User: The target is a DUF982 domain-containing protein from the Rhizobium/Agrobacterium group.

Target sequence: MTEIIRINLRTRWEDPVRVIAADERIDTIVGPGDALAFLVTRWRGLKGPSYKIARKSCQDALRGHVGTALSRAHFITACLDADILE

Starting antibody Fv, each chain numbered sequentially: VH: EVQLQQSGTVLARPGTSVKMSCKASGYTFTKYSIHWVKQRPGQGLEWIGSIYPRSGRTNYKQKFKGKAKLTAVTSASTAYMEVNSLTNEDSAVYYCTRLGPDEQSPYWGQGTLVTVSA VL: DIQMTQTTSSLSASLGDRVTIGCRASQDIFTILNWYQQKPDGAVRLLIYYSNNLQSGVPSRFSGSGSGTHFSLTISNLEQEDIGTYFCHQRVTYDITFGSGTKLEIK

Predicted structure:
Amino acid sequence: MTEIIRINLRTRWEDPVRVIAADERIDTIVGPGDALAFLVTRWRGLKGPSYKIARKSCQDALRGHVGTALSRAHFITACLDADILE
Amino acid sequence: EVQLQQSGTVLARPGTSVKMSCKASGYTFTKYSIHWVKQRPGQGLEWIGSIYPRSGRTNYKQKFKGKAKLTAVTSASTAYMEVNSLTNEDSAVYYCTRLGPDEQSPYWGQGTLVTVSA
Amino acid sequence: DIQMTQTTSSLSASLGDRVTIGCRASQDIFTILNWYQQKPDGAVRLLIYYSNNLQSGVPSRFSGSGSGTHFSLTISNLEQEDIGTYFCHQRVTYDITFGSGTKLEIK
């Protein structure tokens, strides 16, 4: 039987997401851990439904509870709502 | 309560331009993008583009690049859309809206009817 | 470009009925699909966001489900005020697209 190994701390998205940070620099977000850190410490937009869903989705992806592609999609949607997606 | 009040009906000739407005109230205007949507009679909804009022940053569907111009005046809490080089195909109702999910009562404007005829 | 398909263009039902409206995406959009209602007078409101989340102020007889490419909106206990056209839309990119709409009439 093949052991299933969860790599939640090293989890990366297939494609990174480029965002416009508060200082106008372009940040490259490479996975749900990066995204969660950005959402918690550097987020300047409203913390509405899309933000809350992205934050939970990224947390769950790190815990192996949801797929990483879903966390990327949720993060992108939050960035679209905040108009910080490059 | 959130309200998006749009300017009135426009009767225009082909080849001219129209500029319509969308005045926002009931929320912080600079915190949400304003989206514009076109609906021709008896047809579905077509996304035109969006503007983020705080930065003035815009995004357009490819077919509307150069055709529509989105602007915003934050001191007046008003977004504008200008459609140039009008043809019969531009006859439609144009809506402004906050498209994304919102915990407050999100709203679409009532629409601006534009009729283009010779 | 992500195409959104609503194969049923109109639907006729009786008061109190349970109706289901479908929407299909041309590619995986996960659960990032919203449902809008357009009243006969043109007024539009958001009903459901992210496939199954009920928007504040929308009656609980509205519900949504689906993921990936297949989605549905269900209206239980149909009421006269539910007359209108229902649109799905996706938002996984800036290039937002809508379904063609399903017109709901009360017979």

Advisor: All structures and binding changes here are computed predictions, not measurements.

User: In the first round, do heavy Y52N and light R91H hurt binding?

Advisor: No, they are predicted to help, and this design becomes the reference. In CDR-H2, heavy N52 adds a hydrogen bond to target D83, which tyrosine only touched. In CDR-L3, light H91 trades arginine's salt bridge with target D81 for a hydrogen bond and gains contact with target L80. Compact polar groups may suit these aspartates, though either mutation could carry the gain.

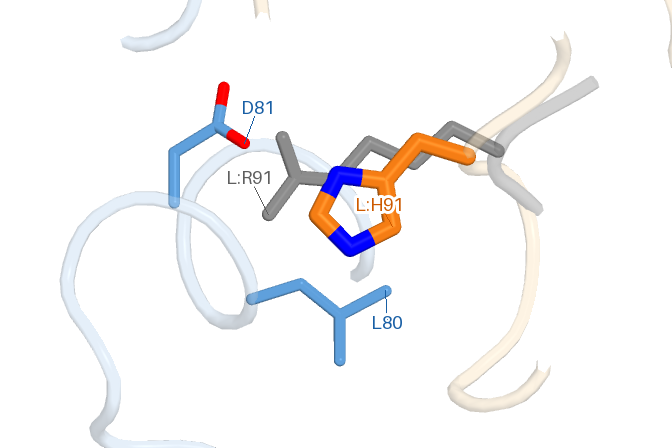
Light R91H beside target L80 and D81, with the old side chain gray, the new one orange and target residues blue. Here and below, any dashes link polar atoms that lie close in one sampled model; some don't hold up in repeat predictions, and the text doesn't count them.

User: What are heavy Y32F and light Y50V likely to do to binding?

Advisor: Likely diminish it greatly. Heavy F32 still meets target L46, as tyrosine did. In CDR-L2, light Y50 spanned target S50, I53 and H74, but valine reaches only I53, and light H91 loses its backbone hydrogen bond to target T77. Losing the broad ring is the likelier cause.

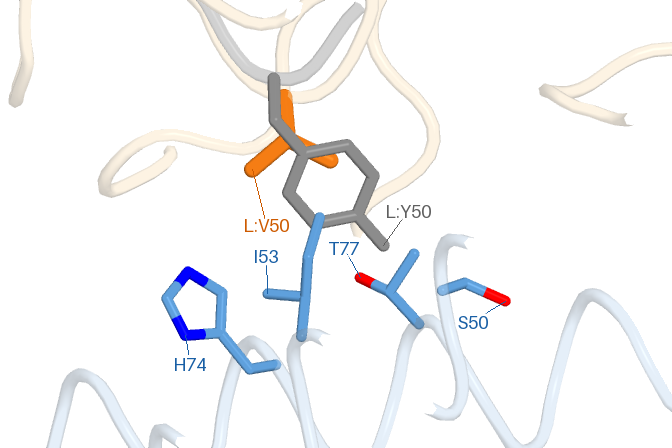
Light Y50V with target S50, I53, H74 and T77.

User: True or false: with light F30L and Y50D, the binder no longer binds as well as the reference.

Advisor: True, predicted binding is far weaker. In CDR-L1, light F30 covered target A69, L70 and A73; leucine keeps only L70. Light D50 hydrogen-bonds to target H74 but leaves S50 and puts a charge beside nonpolar I53. One polar link probably cannot replace the lost aromatic surface.

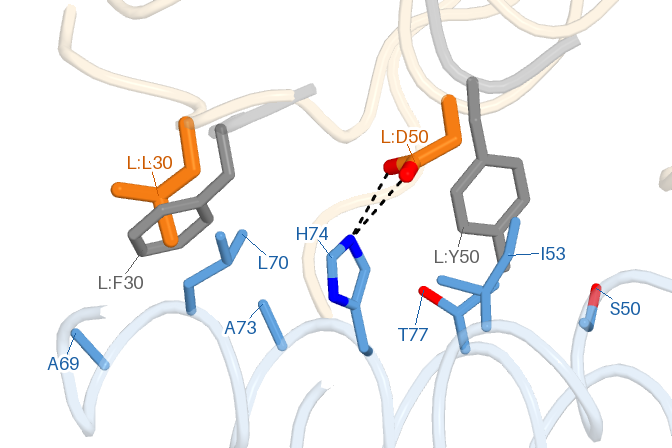
Light F30L and Y50D with target I53, A69, L70, A73 and H74.

User: Do light Y49F and Y50F render the binder less effective?

Advisor: Yes, much less effective in the model. At framework position 49, phenylalanine keeps target P49 but loses I53, while light F50 exchanges target H74 for T77. Only hydroxyls are removed, so they may help position the rings, though these shifts hardly explain so large a drop.

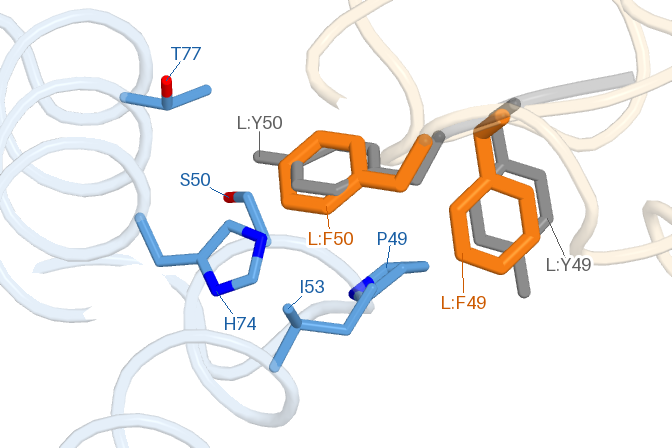
Light Y49F and Y50F with target P49, S50, I53, H74 and T77.

User: After heavy R57M and light Y50F, how well does it bind?

Advisor: Probably far less well, and no reliable binding arrangement emerges. In CDR-H2, heavy R57 formed a salt bridge with target D83 and hydrogen bonds to the D83 and L85 backbone, which methionine's side chain cannot supply. Light Y50 changes too, so the cause is uncertain.

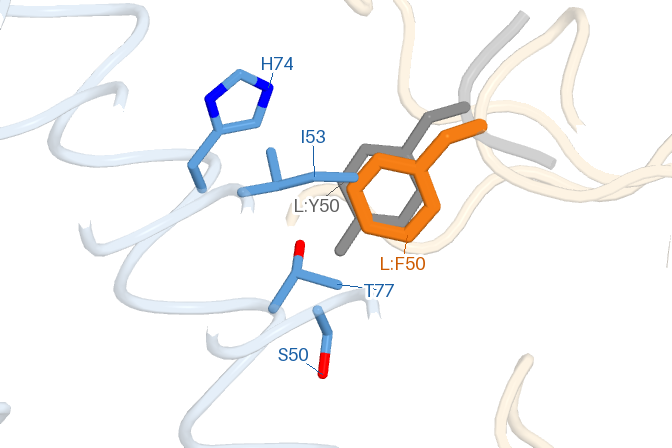
Light Y50F with target S50, I53, H74 and T77.

User: Do heavy Y32F and R57I give better affinity than the reference has?

Advisor: No, far poorer predicted affinity, again without a dependable placement. Heavy Y32 rested against target L46, which phenylalanine could plausibly still do. Isoleucine lacks arginine's charge and donors for target D83 and L85, making it the stronger suspect.

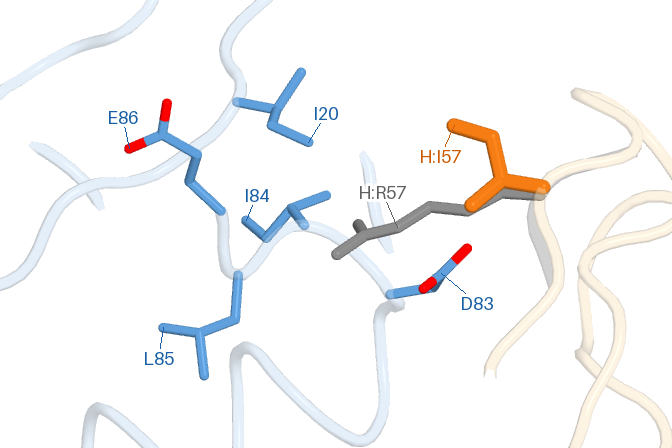
Heavy R57I, laid onto the earlier design's pose, with target D83, I84 and L85.

User: Do heavy P101V and light T31N hurt binding?

Advisor: No, the model says they help, and both enter the reference. In CDR-H3, proline only grazed target P49 and D81; heavy V101 meets target S50 and makes a backbone hydrogen bond with D81, perhaps because valine has the amide hydrogen proline lacks. Light N31 hydrogen-bonds to target H74, which threonine merely brushed.

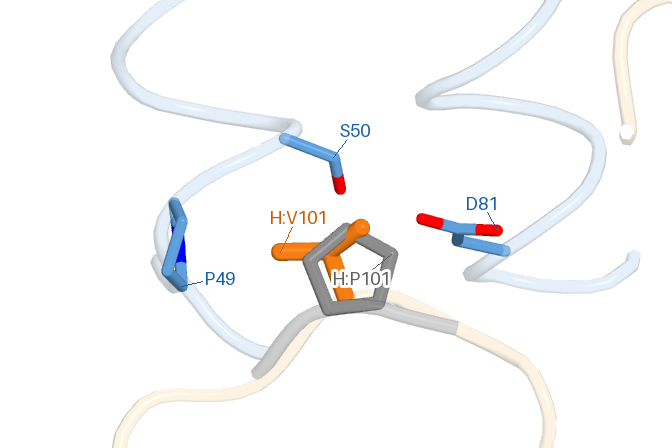
Heavy P101V with target P49, S50 and D81.

User: What are heavy N52Y and light F30Y likely to do?

Advisor: Likely diminish binding. Heavy Y52 touches target R44 and D83 but gives up asparagine's hydrogen bond to D83. Light Y30 covers the same target A69, L70 and A73 as phenylalanine. The lost bond may matter, or the added hydroxyl may dislike that nonpolar patch.

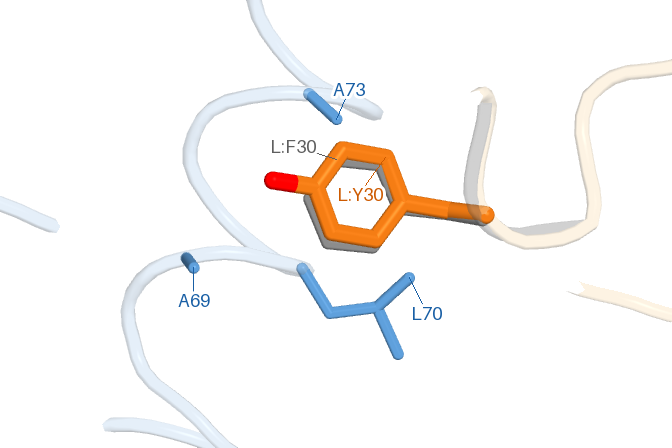
Light F30Y with target A69, L70 and A73.

User: True or false: with light T93Y and Y94M, binding falls below the reference.

Advisor: True, it is predicted to bind less well. Light T93 hardly reached target L80, and tyrosine now meets A73 and I76. However, light M94 keeps only target L80, losing contact with L85 and a hydrogen bond to its backbone. Light H91 also loses its bond to target D81. These losses seem to outweigh the gain.

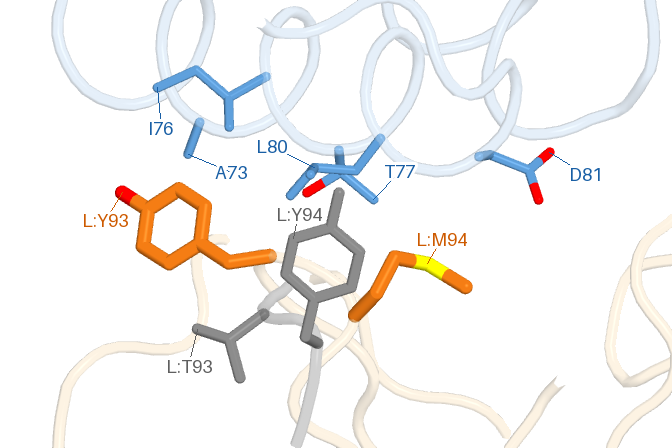
Light T93Y and Y94M with target A73, I76 and L80, the old binder laid onto the new pose.

User: Do heavy R98I and light H91Y make the binder less effective?

Advisor: Yes, far less, by prediction. Light Y91 lies against target T77, L80 and D81 without histidine's hydrogen bond to D81, and light N31 and Y50 both lose target H74. The larger ring may crowd the site. Heavy position 98 has no lasting target contact either way, but could support CDR-H3.

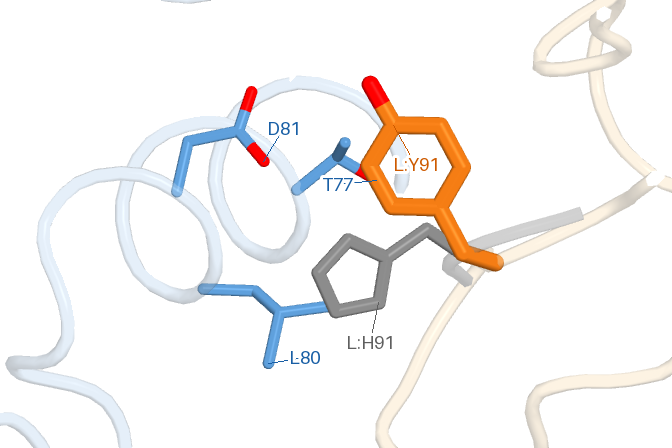
Light H91Y with target T77, L80 and D81.

User: After heavy G100Y and light Y94F, how well does it bind?

Advisor: Probably better than before, making this the reference. Heavy G100 scarcely reached target D81; tyrosine rests against L46 and D81 and hydrogen-bonds to the G48 backbone, apparently filling unused space. Light F94 gives up the hydrogen bond to target L85 but stays against L80 and L85 and adds E86.

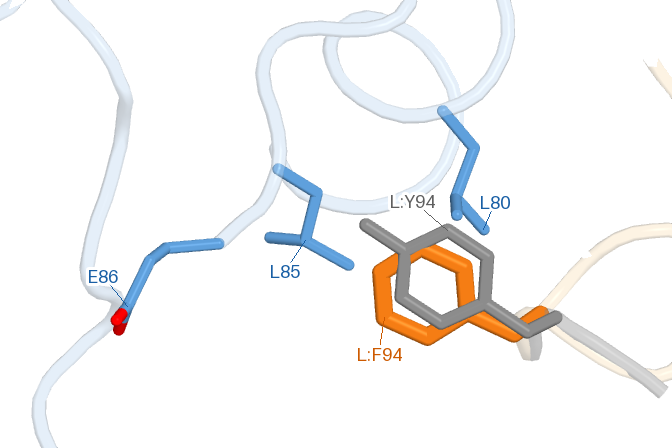
Light Y94F with target L80, L85 and E86.

User: Do heavy Y100M and light I32Y give better affinity?

Advisor: No, computed affinity is much poorer, and the binder sits differently. Heavy M100 touches only target G48, without tyrosine's hydrogen bond. Light I32 nestled against target A73, H74 and T77; tyrosine instead meets K56, S57 and H74 and hydrogen-bonds to D60. It may be too bulky for the original niche.

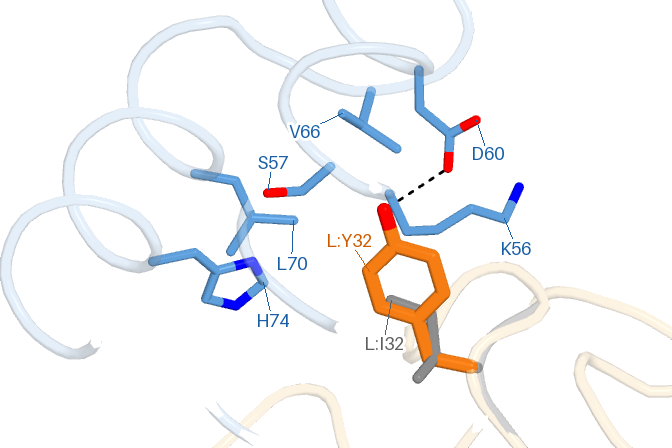
Light I32Y with target K56, S57, D60 and H74, the old binder laid onto the new pose.

User: Do heavy V101Y and D102S hurt binding?

Advisor: Yes, they are expected to hurt. In the current reference, both positions only skim target P49. Heavy Y101 makes fuller contact with it, heavy S102 stays marginal, and light F94 loses target E86. The contacts leave this result largely unexplained.

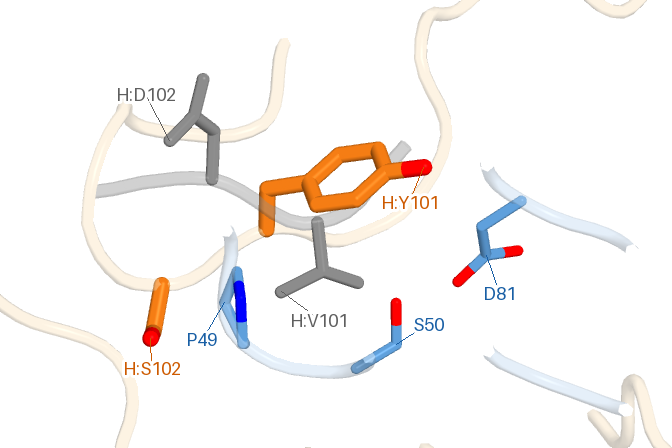
Heavy V101Y and D102S with target P49, S50 and D81.

User: What are heavy N52Y and light T93Q likely to do?

Advisor: Likely weaken binding. Heavy Y52 hydrogen-bonds to the target L80 backbone instead of D83, while light Q93 gains target I76. Heavy S55 picks up a bond to target D83, but heavy R57 loses its bond to that residue's backbone, and light N31 loses target H74. Asparagine again appears the better fit at heavy 52.

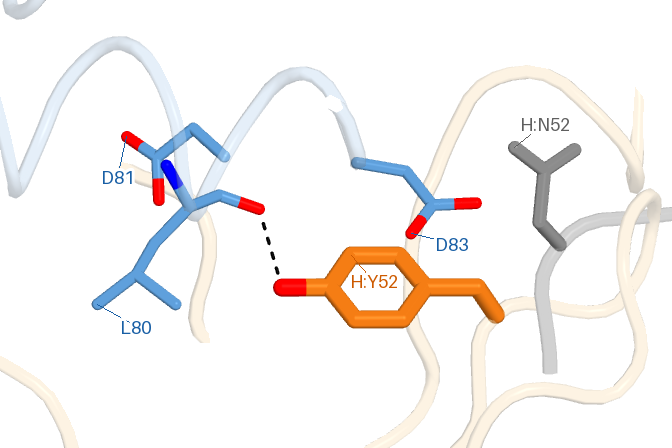
Heavy N52Y with target L80, D81 and D83.

User: True or false: with heavy Y100I and light Y49E, it no longer matches the reference.

Advisor: True, modelled binding is far weaker. Heavy I100 keeps target D81 but loses L46 and the G48 hydrogen bond, presumably lacking both reach and a hydroxyl. Light E49 still touches target P49, though a charge may suit proline less than a ring does. Light Y50 also loses target H74.

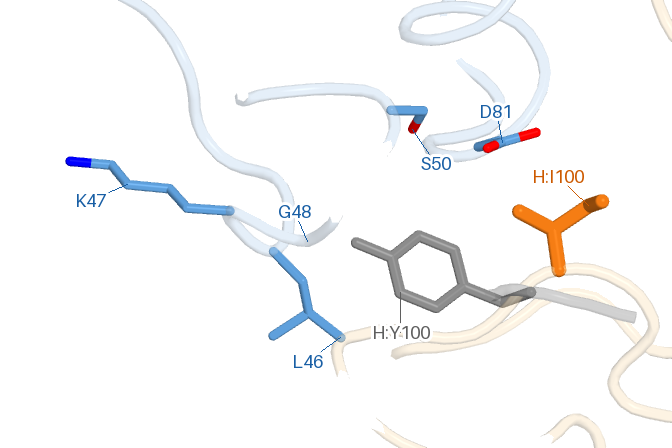
Heavy Y100I with target L46, G48 and D81.

User: Do heavy D102N and light F94Y render it less effective?

Advisor: Yes, less effective in the prediction. Heavy N102 shifts from the edge of target P49 onto L46, which heavy Y100 loses. Light Y94 gains hydrogen bonds to target D83 and the L85 backbone but leaves E86. Extra hydrogen bonds may not repay the lost packing.

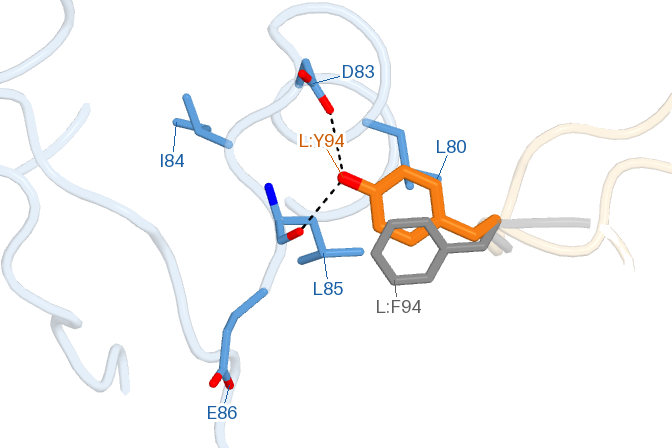
Light F94Y with target L80, D83, L85 and E86.

User: Which design is best overall, and what does this target want?

Advisor: The round 11 design, with heavy Y52N, G100Y and P101V and light T31N, R91H and Y94F. It is predicted to bind far better than the start, with a confidently modelled interface.

Final sequences: VH: EVQLQQSGTVLARPGTSVKMSCKASGYTFTKYSIHWVKQRPGQGLEWIGSINPRSGRTNYKQKFKGKAKLTAVTSASTAYMEVNSLTNEDSAVYYCTRLYVDEQSPYWGQGTLVTVSA VL: DIQMTQTTSSLSASLGDRVTIGCRASQDIFNILNWYQQKPDGAVRLLIYYSNNLQSGVPSRFSGSGSGTHFSLTISNLEQEDIGTYFCHQHVTFDITFGSGTKLEIK

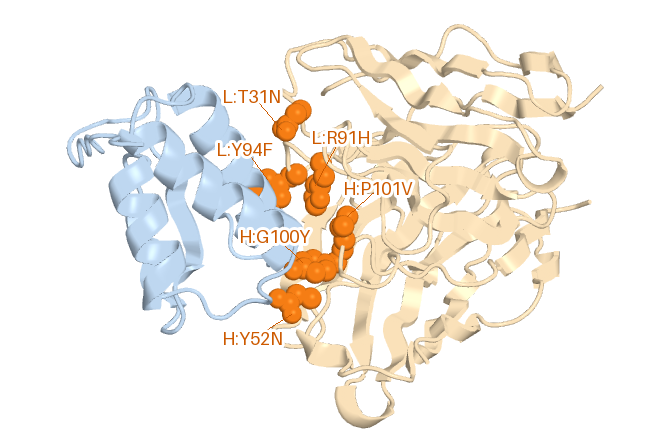
The final complex, target pale blue and binder pale orange, with side chains that differ from the start as orange spheres.

Mutations came in pairs, so individual preferences are inferences. The predictions favor polar partners for the target's aspartates: heavy R57 and N52 at D83, and light H91 at D81. Light N31 supplies a hydrogen bond to target H74.

They also favor broad rings: heavy Y100 by target L46 and G48, light Y49 on P49, light Y50 across S50, I53 and H74, light F30 over A69, L70 and A73, and light F94 on L80 and L85. Compact nonpolar residues suit light 32 and heavy 101.

They argue against replacing those rings with aliphatic or acidic residues, removing the hydroxyls at light 49 and 50, making heavy 57 nonpolar, or putting tyrosine at heavy 52, light 32 or light 91.